Interviewer: The target is the late embryogenesis abundant protein LEA-2 subgroup domain-containing protein from a Chlorobiota bacterium.

Target sequence: MKEVQFRIGSVSGVSIGGVNVRGKSKVTDFSVSETIALANKVASKSLPLSITVNLEARNPNESVQGNGISMNGIATLRSMEWRLLIDGVPTISGIIQGPITLPAGGETVIIPITTEFNLFSVFEERGYAGMAKLAFALANPGSANVSVTVDAKPVIETFFGNMTYPDRITIIEKEFN

Starting minibinder: MSKEEKIEEIEEELREYEKEFVEIAKKLDKYMDENGDPKDEEAKEKADAGFEELEKLYHKYDKKKTELNKLIKELN

This is the structural model for those sequences.
């Protein structure tokens, strides 16, 4: 049995306090009403960053059938504990609840993680300017200015029983591991 | 002063605050561009102070916006 492989396919849906920051890199890129809404969030020390990380999983195992022998190559993701890291800093954790079917033959399955955390809870030491720069960097997908990674502990059921991972796996952009 | 006249006065004040929001946004863009060098603590301090200006301006704006909404409600 080959291991199920994971990557981050994309990062999308980035917003701060309900304001979409995609494609914005300067404070003057916001309308006056958006600027006022963000000022409200600064005043309340509440800068919730909403982000979607689209994980991709593939199961490289093949199903085998012939002459009275059958081996089902399907894998099922039963659960996955995950932790989101931005610039190597742990931000928020959660759990994906299955079942999620991972078909034999390497078809890519998209598993979205949509989550939210308060920038003040994690990045307050960077100051307001640093937090804003981080949000702008995240709003520009494919930028080398910020790293997004997920470490995870998947529970995968196979024909031969549960596949266990002795250590947490690191899921990174573009490369399956 | 009539309620209609008071409403117009508050709307003028809110428009002036909106201009102040735009000016603070321009200052923030300037200081944040200069704050690209981690050794430039002065630019970082100025950018952070600009966000504090936004906070203070928001409280003034919100107070007047609340007053305006109350007056409009009383007319209807």
């Amino acid at each position: 049995m080959k291991e199920v492989q994971f990557r981050i396919g994309s990062v999308s849906g980035v917003s701060i306090g309900g304001v979409n920051v995609r494609g914005k890199s300067k404070v003057t890129d916001f309308s006056v009403s958006e600027t006022i809404a963000l000022a409200n969030k600064v005043a309340s020390k509440s800068l919730p960053l909403s982000i979607t990380v689209n994980l991709e999983a593939r199961n490289p195992n093949e199903s085998v059938q012939g002459n009275g022998i059958s081996m089902n190559g399907i894998a099922t993701l039963r659960s996955m504990e995950w932790r989101l890291l931005i610039d190597g800093v742990p931000t928020i954790s959660g759990i994906i609840q299955g079942p999620i079917t991972l078909p034999a033959g390497g078809e890519t399955v998209i598993i979205p993680i949509t989550t939210e955390f308060n920038l003040f809870s994690v990045f307050e030491e960077r100051g307001y300017a640093g937090m804003a720069k981080l949000a702008f960097a995240l709003a520009n997908p494919g930028s080398a200015n910020v790293s997004v990674t997920v470490d995870a502990k998947p529970v995968i059921e196979t024909f031969f029983g549960n596949m266990t991972y002795p250590d947490r796996i690191t899921i990174i952009e573009k490369e399956f591991n | 002063m009539s309620k209609e006249e008071k409403i117009e006065e508050i709307e003028e004040e809110l428009r002036e605050y909106e201009k102040e929001f735009v000016e603070i946004a321009k200052k923030l863009d300037k200081y944040m561009d200069e704050n690209g060098d981690p050794k430039d603590e002065e630019a970082k301090e100025k950018a952070d102070a600009g966000f504090e200006e936004l906070e203070k301006l928001y409280h003034k704006y919100d107070k007047k916006k609340t007053e305006l909404n109350k007056l409009i409600k009383e007319l209807n």

Designer: All structures and binding changes here are computed predictions, not observations.

Interviewer: The first round gives the binder glutamate in place of Asn35, serine in place of Glu55 and valine in place of Tyr61. True or false: predicted binding is weaker than for our reference, the starting design.

Designer: True, far weaker. In the reference, Asn35 grazes target Lys133, while Glu55 and Tyr61, on the binder's second helix, rest against target Ala43 and Ile36. The variant cannot be placed reliably, so no single mutation can be blamed.

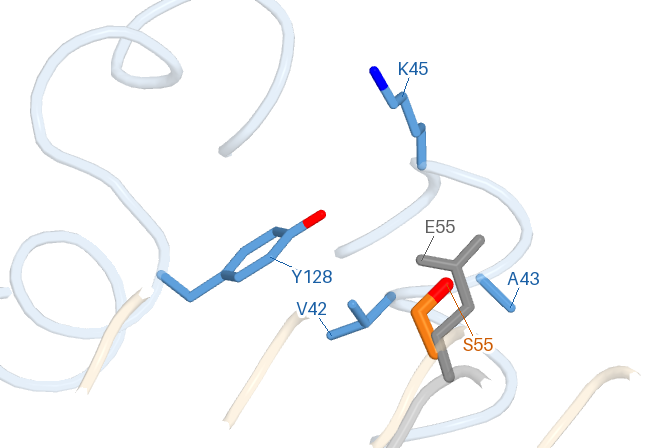
Serine in place of Glu55 near target Val42, Ala43 and Tyr128, with the old side chain gray, the new orange and target residues blue. In every panel, a dashed line is a polar contact in that particular model; the text goes by what most predictions agree on, which may be fewer bonds.

Interviewer: Say we put histidine in place of Tyr58. Predicted gain, loss or no real change?

Designer: A large loss, with no dependable bound arrangement. This second-helix tyrosine lies across target Ile36, Ala39 and Asn40. The smaller, more polar histidine probably covers that largely hydrophobic patch poorly.

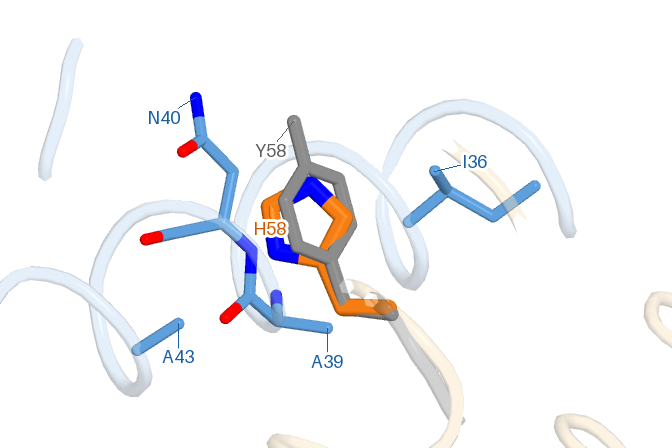
Histidine in place of Tyr58, overlaid on the earlier pose, with target Ile36, Ala39, Asn40 and Ala43.

Interviewer: Is tighter binding predicted with leucine in place of Met32, asparagine in place of Asp48 and alanine in place of Lys56?

Designer: No, weaker. Leucine loses the contact that Met32, on the first helix, makes with target Ala129. Asn48 keeps the hydrogen bonds to the backbone of target Tyr128 and Ala129, and position 56 has no lasting contact either way. The lost packing may matter, but it isn't isolated.

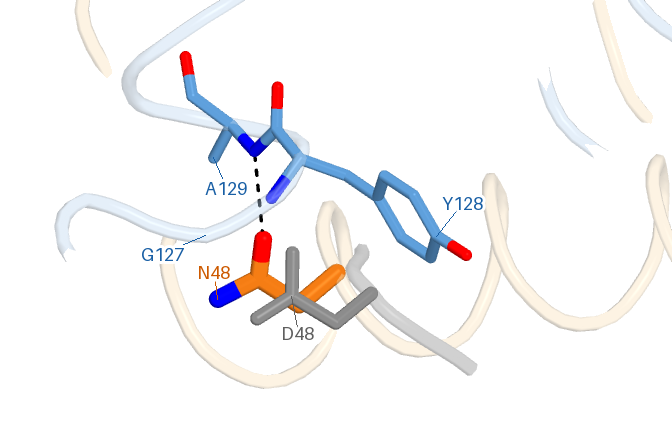
Asparagine in place of Asp48, with target Gly127, Tyr128 and Ala129.

Interviewer: True or false: glutamate in place of the binder's Gly36 weakens predicted binding.

Designer: False; it strengthens it, and this becomes the reference. Both residues only brush target Lys133 from the first helix, though binder Leu54 now meets target Ala39. A negative charge near lysine may help, but the contacts don't settle the cause.

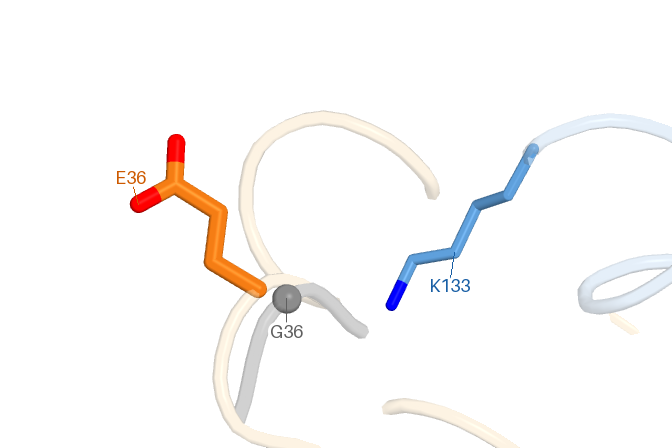
Glutamate in place of Gly36, with target Lys133.

Interviewer: Suppose we have methionine in place of Leu54. Which way does predicted binding go?

Designer: No real change, so leucine stays. The contact shifts from target Ala39 to Thr35, apparently an even trade between hydrophobic side chains.

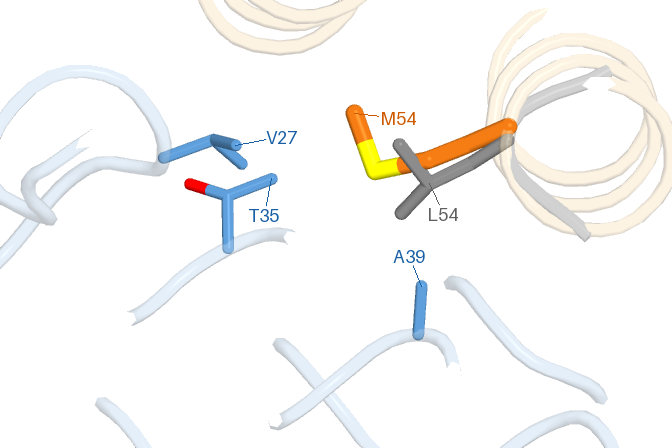
Methionine in place of Leu54, with target Val27, Thr35 and Ala39.

Interviewer: Do leucine in place of Lys44, leucine in place of Phe51 and tyrosine in place of Leu54 tighten predicted binding?

Designer: No, it is much weaker. Leu44 cannot make lysine's hydrogen bond to the backbone of target Arg126. Phe51 touches target Tyr128, Ala129 and Ala132, whereas leucine reaches only Tyr128, which binder Glu52 no longer contacts. Tyr54 adds target Thr35 to Ala39, apparently without compensating.

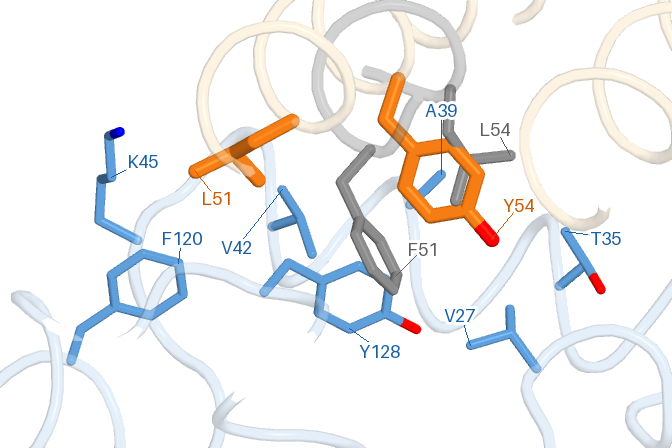
Leucine in place of Phe51 and tyrosine in place of Leu54, with target Val27, Thr35, Ala39 and Tyr128.

Interviewer: Take isoleucine in place of Ala25, histidine in place of Asp29 and phenylalanine in place of Tyr61. True or false: predicted binding falls.

Designer: True, sharply, and the binder's placement becomes uncertain. In the reference, Ala25 sits against target Val27, and Tyr61 against target Ile36. Asp29 hydrogen-bonds to the backbone of target Val27 and Thr28, and to the threonine's side chain. Crowding or losing that network could explain it.

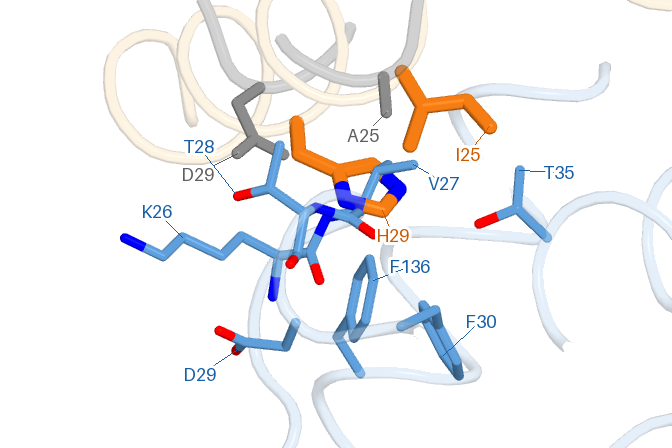
Isoleucine in place of Ala25 and histidine in place of Asp29, overlaid on the earlier pose, with target Lys26, Val27 and Thr28.

Interviewer: Say we introduce aspartate in place of Asn35, asparagine in place of Asp40 and glycine in place of Glu55. Predicted gain, loss or neither?

Designer: A gain, and all three carry forward. Asp35 turns a backbone hydrogen bond with target Lys133 into a salt bridge. Loop position 40 still makes no stable contact. Gly55 gives up packing on target Ala43 and a hydrogen bond to Tyr128. Binder Phe21 gains target Thr35 and Ala39, while Met32 and Phe51 lose some packing. The charge pair is a plausible contributor, but credit belongs to the set.

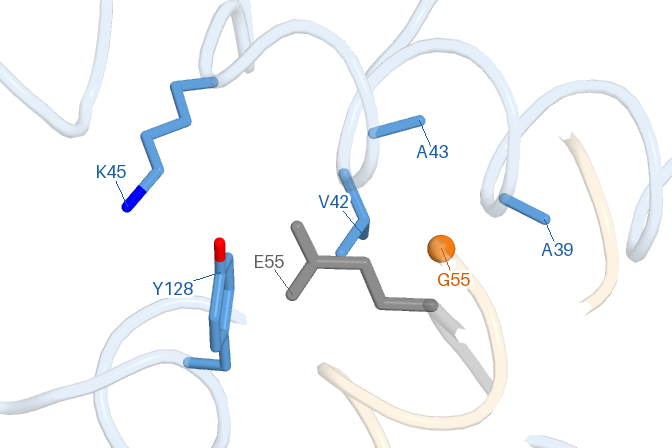
Glycine in place of Glu55, with target Ala39, Val42, Ala43 and Tyr128.

Interviewer: With lysine in place of Asp48, is binding predicted to beat the new reference?

Designer: No, it is essentially unchanged, and aspartate stays. Lysine loses contact with target Gly127 and the backbone hydrogen bonds to Tyr128 and Ala129. Binder Lys44 also releases target Arg126. New packing, binder Met32 on target Ala129 and binder Leu54 on target Leu38, may compensate.

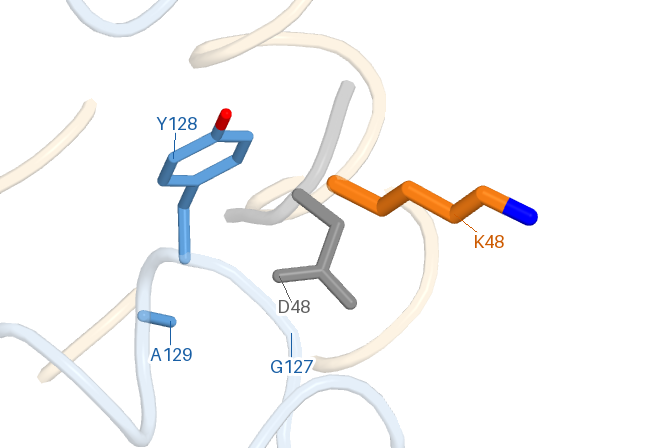
Lysine in place of Asp48, with target Gly127, Tyr128 and Ala129.

Interviewer: True or false: tryptophan in place of Phe21, glutamate in place of Asp48 and phenylalanine in place of Tyr61 weaken predicted binding.

Designer: True. Phe21, on the first helix, spans target Thr35, Ile36 and Ala39; tryptophan keeps only Ile36. Glu48 retains the backbone hydrogen bonds, and Phe61 still meets target Ile36. Binder Leu54, Tyr58 and His59 also lose contacts, so the bulkier ring may unsettle the fit, though it isn't tested alone.

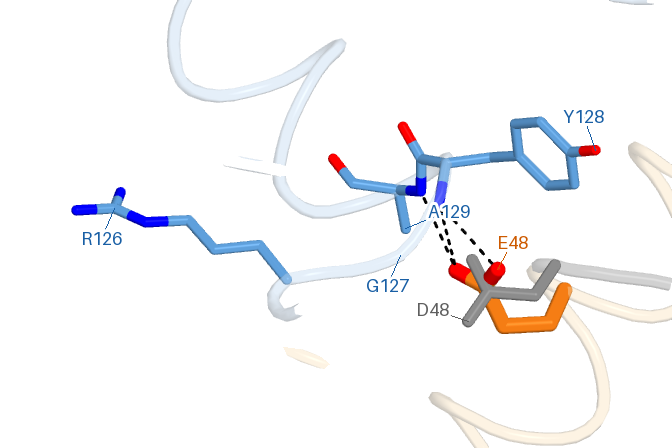
Glutamate in place of Asp48, with target Arg126, Gly127, Tyr128 and Ala129.

Interviewer: Imagine lysine in place of Leu54. Does predicted binding rise, fall or hold?

Designer: It falls. Lysine moves from target Ala39 to Thr35, and binder Phe21 loses Ala39 too. Methionine makes the same move at no cost, so I suspect the charge is unwelcome in these largely nonpolar surroundings.

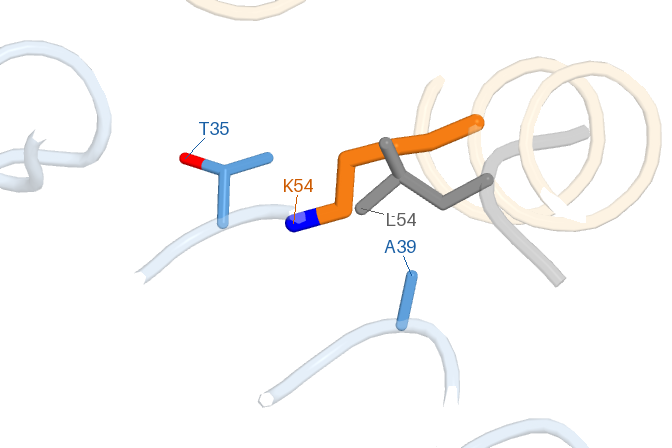
Lysine in place of Leu54, with target Thr35 and Ala39.

Interviewer: Should we expect tighter binding with aspartate in place of Glu18?

Designer: No, about the same, so glutamate stays. Both acids touch target Val32 from the first helix, suggesting that the extra length matters little.

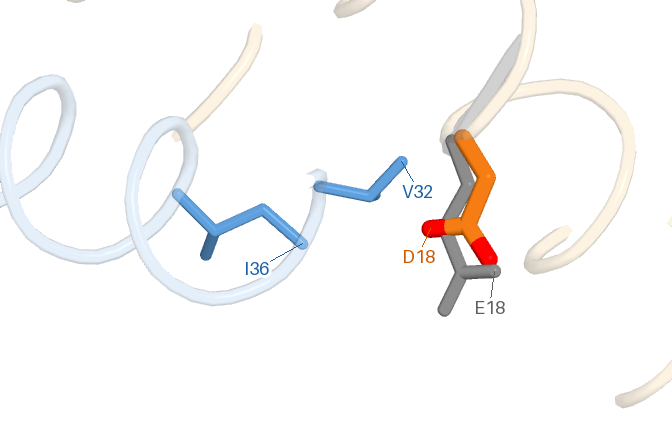
Aspartate in place of Glu18, with target Val32 and Ile36.

Interviewer: Consider phenylalanine in place of Ala25, methionine in place of Leu28 and leucine in place of Ala47. True or false: predicted binding weakens.

Designer: True, by a wide margin. Phe25 adds target Thr35 to its Val27 contact, and Leu47 now presses on target Ala129, but Met28 nearly lets go of Val27. Binder Asp29 and Lys44 lose their hydrogen bonds to the backbone of target Thr28 and Arg126, respectively. Added bulk may hold the surfaces apart.

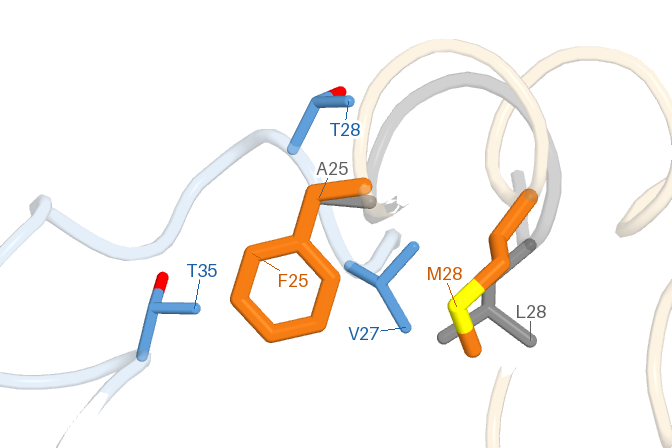
Phenylalanine in place of Ala25 and methionine in place of Leu28, with target Val27, Thr28 and Thr35.

Interviewer: Say we use phenylalanine in place of His59. Predicted gain, loss or no difference?

Designer: No real difference, and histidine remains. Either ring rests on target Ala43 from the second helix, and that small methyl group probably offers little more to a greasier partner.

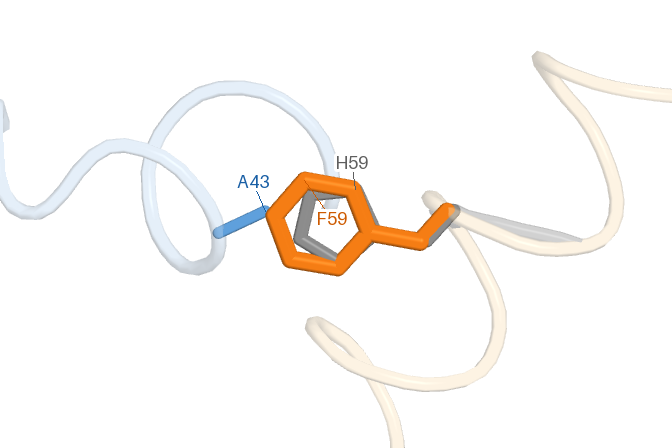
Phenylalanine in place of His59, with target Ala43.

Interviewer: Does predicted binding improve with phenylalanine in place of Leu28, leucine in place of the binder's Glu36 and glutamate in place of Asp48?

Designer: No, it drops steeply. Phe28 reaches beyond target Val27 to Tyr128, Ala129 and Ala132. But Leu36 forfeits the salt bridge that Glu36 makes with target Lys133 in this reference. Glu48 loses the backbone hydrogen bonds, and binder Lys44 loses its bond to target Arg126. Extra packing apparently cannot offset the combined changes.

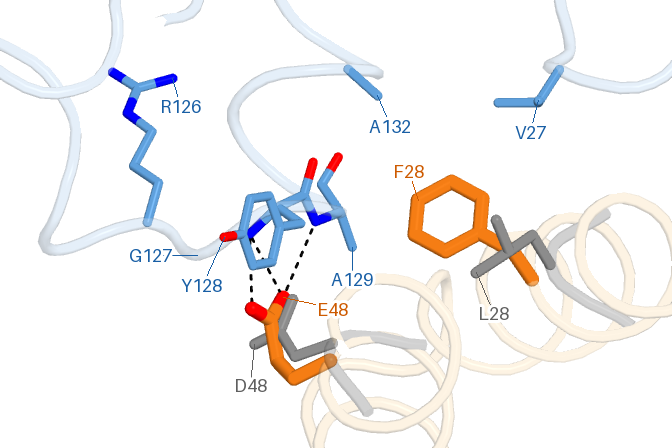
Phenylalanine in place of Leu28 and glutamate in place of Asp48, with target Val27, Tyr128, Ala129 and Ala132.

Interviewer: True or false: aspartate in place of the binder's Glu36, tryptophan in place of Glu52 and leucine in place of Tyr61 lower predicted binding.

Designer: True. Asp36 keeps the salt bridge to target Lys133, and Leu61 still touches target Ile36. Trp52, however, loses glutamate's contact with target Tyr128, and binder Tyr58 slips off target Ala43. Either loss could contribute.

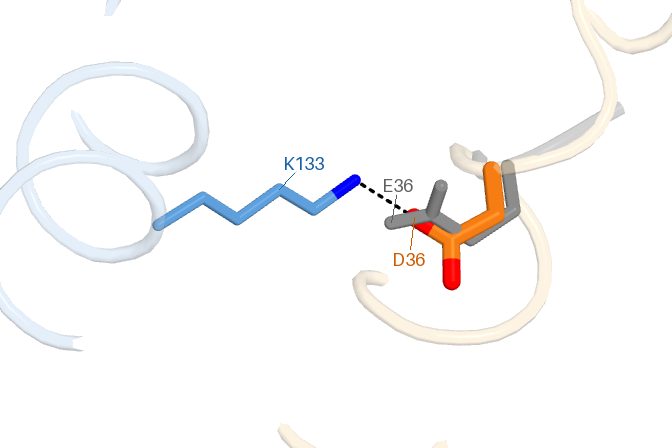
Aspartate in place of Glu36, with target Lys133.

Interviewer: Which design comes out best overall?

Designer: The one with aspartate in place of Asn35, glutamate in place of Gly36, asparagine in place of Asp40 and glycine in place of Glu55. Its interface is modelled confidently, and its predicted binding is far stronger than the starting design's.

Final sequence: MSKEEKIEEIEEELREYEKEFVEIAKKLDKYMDEDEDPKNEEAKEKADAGFEELGKLYHKYDKKKTELNKLIKELN

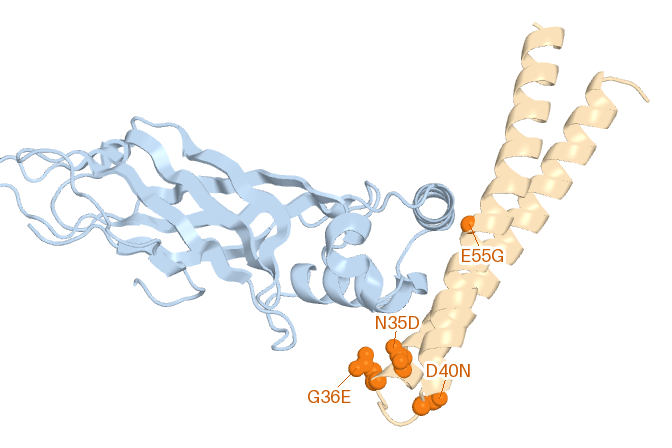
The final complex, with the target pale blue, the binder pale orange and side chains differing from the start as orange spheres.

Interviewer: What does this target want from a binder?

Designer: The predictions favor hydrophobic cover for the target helix carrying Ile36 and Ala39, supplied by binder Phe21, Tyr58 and Tyr61, with leucine or methionine at 54. They also favor acids at binder positions 35 and 36, facing target Lys133.

The best design keeps Ala25 and Leu28 against target Val27, Asp29 hydrogen-bonded to target Val27 and Thr28, and Phe51 against target Tyr128, though these change only in combinations. Binder positions 18, 48 and 59 each tolerate the one substitution tried alone.

The clearest things to avoid are histidine at binder position 58 and lysine at 54. Extra bulk at 21, 25 or 28 is also suspect, since every combination including it weakens predicted binding, even when the larger side chain touches more of the target.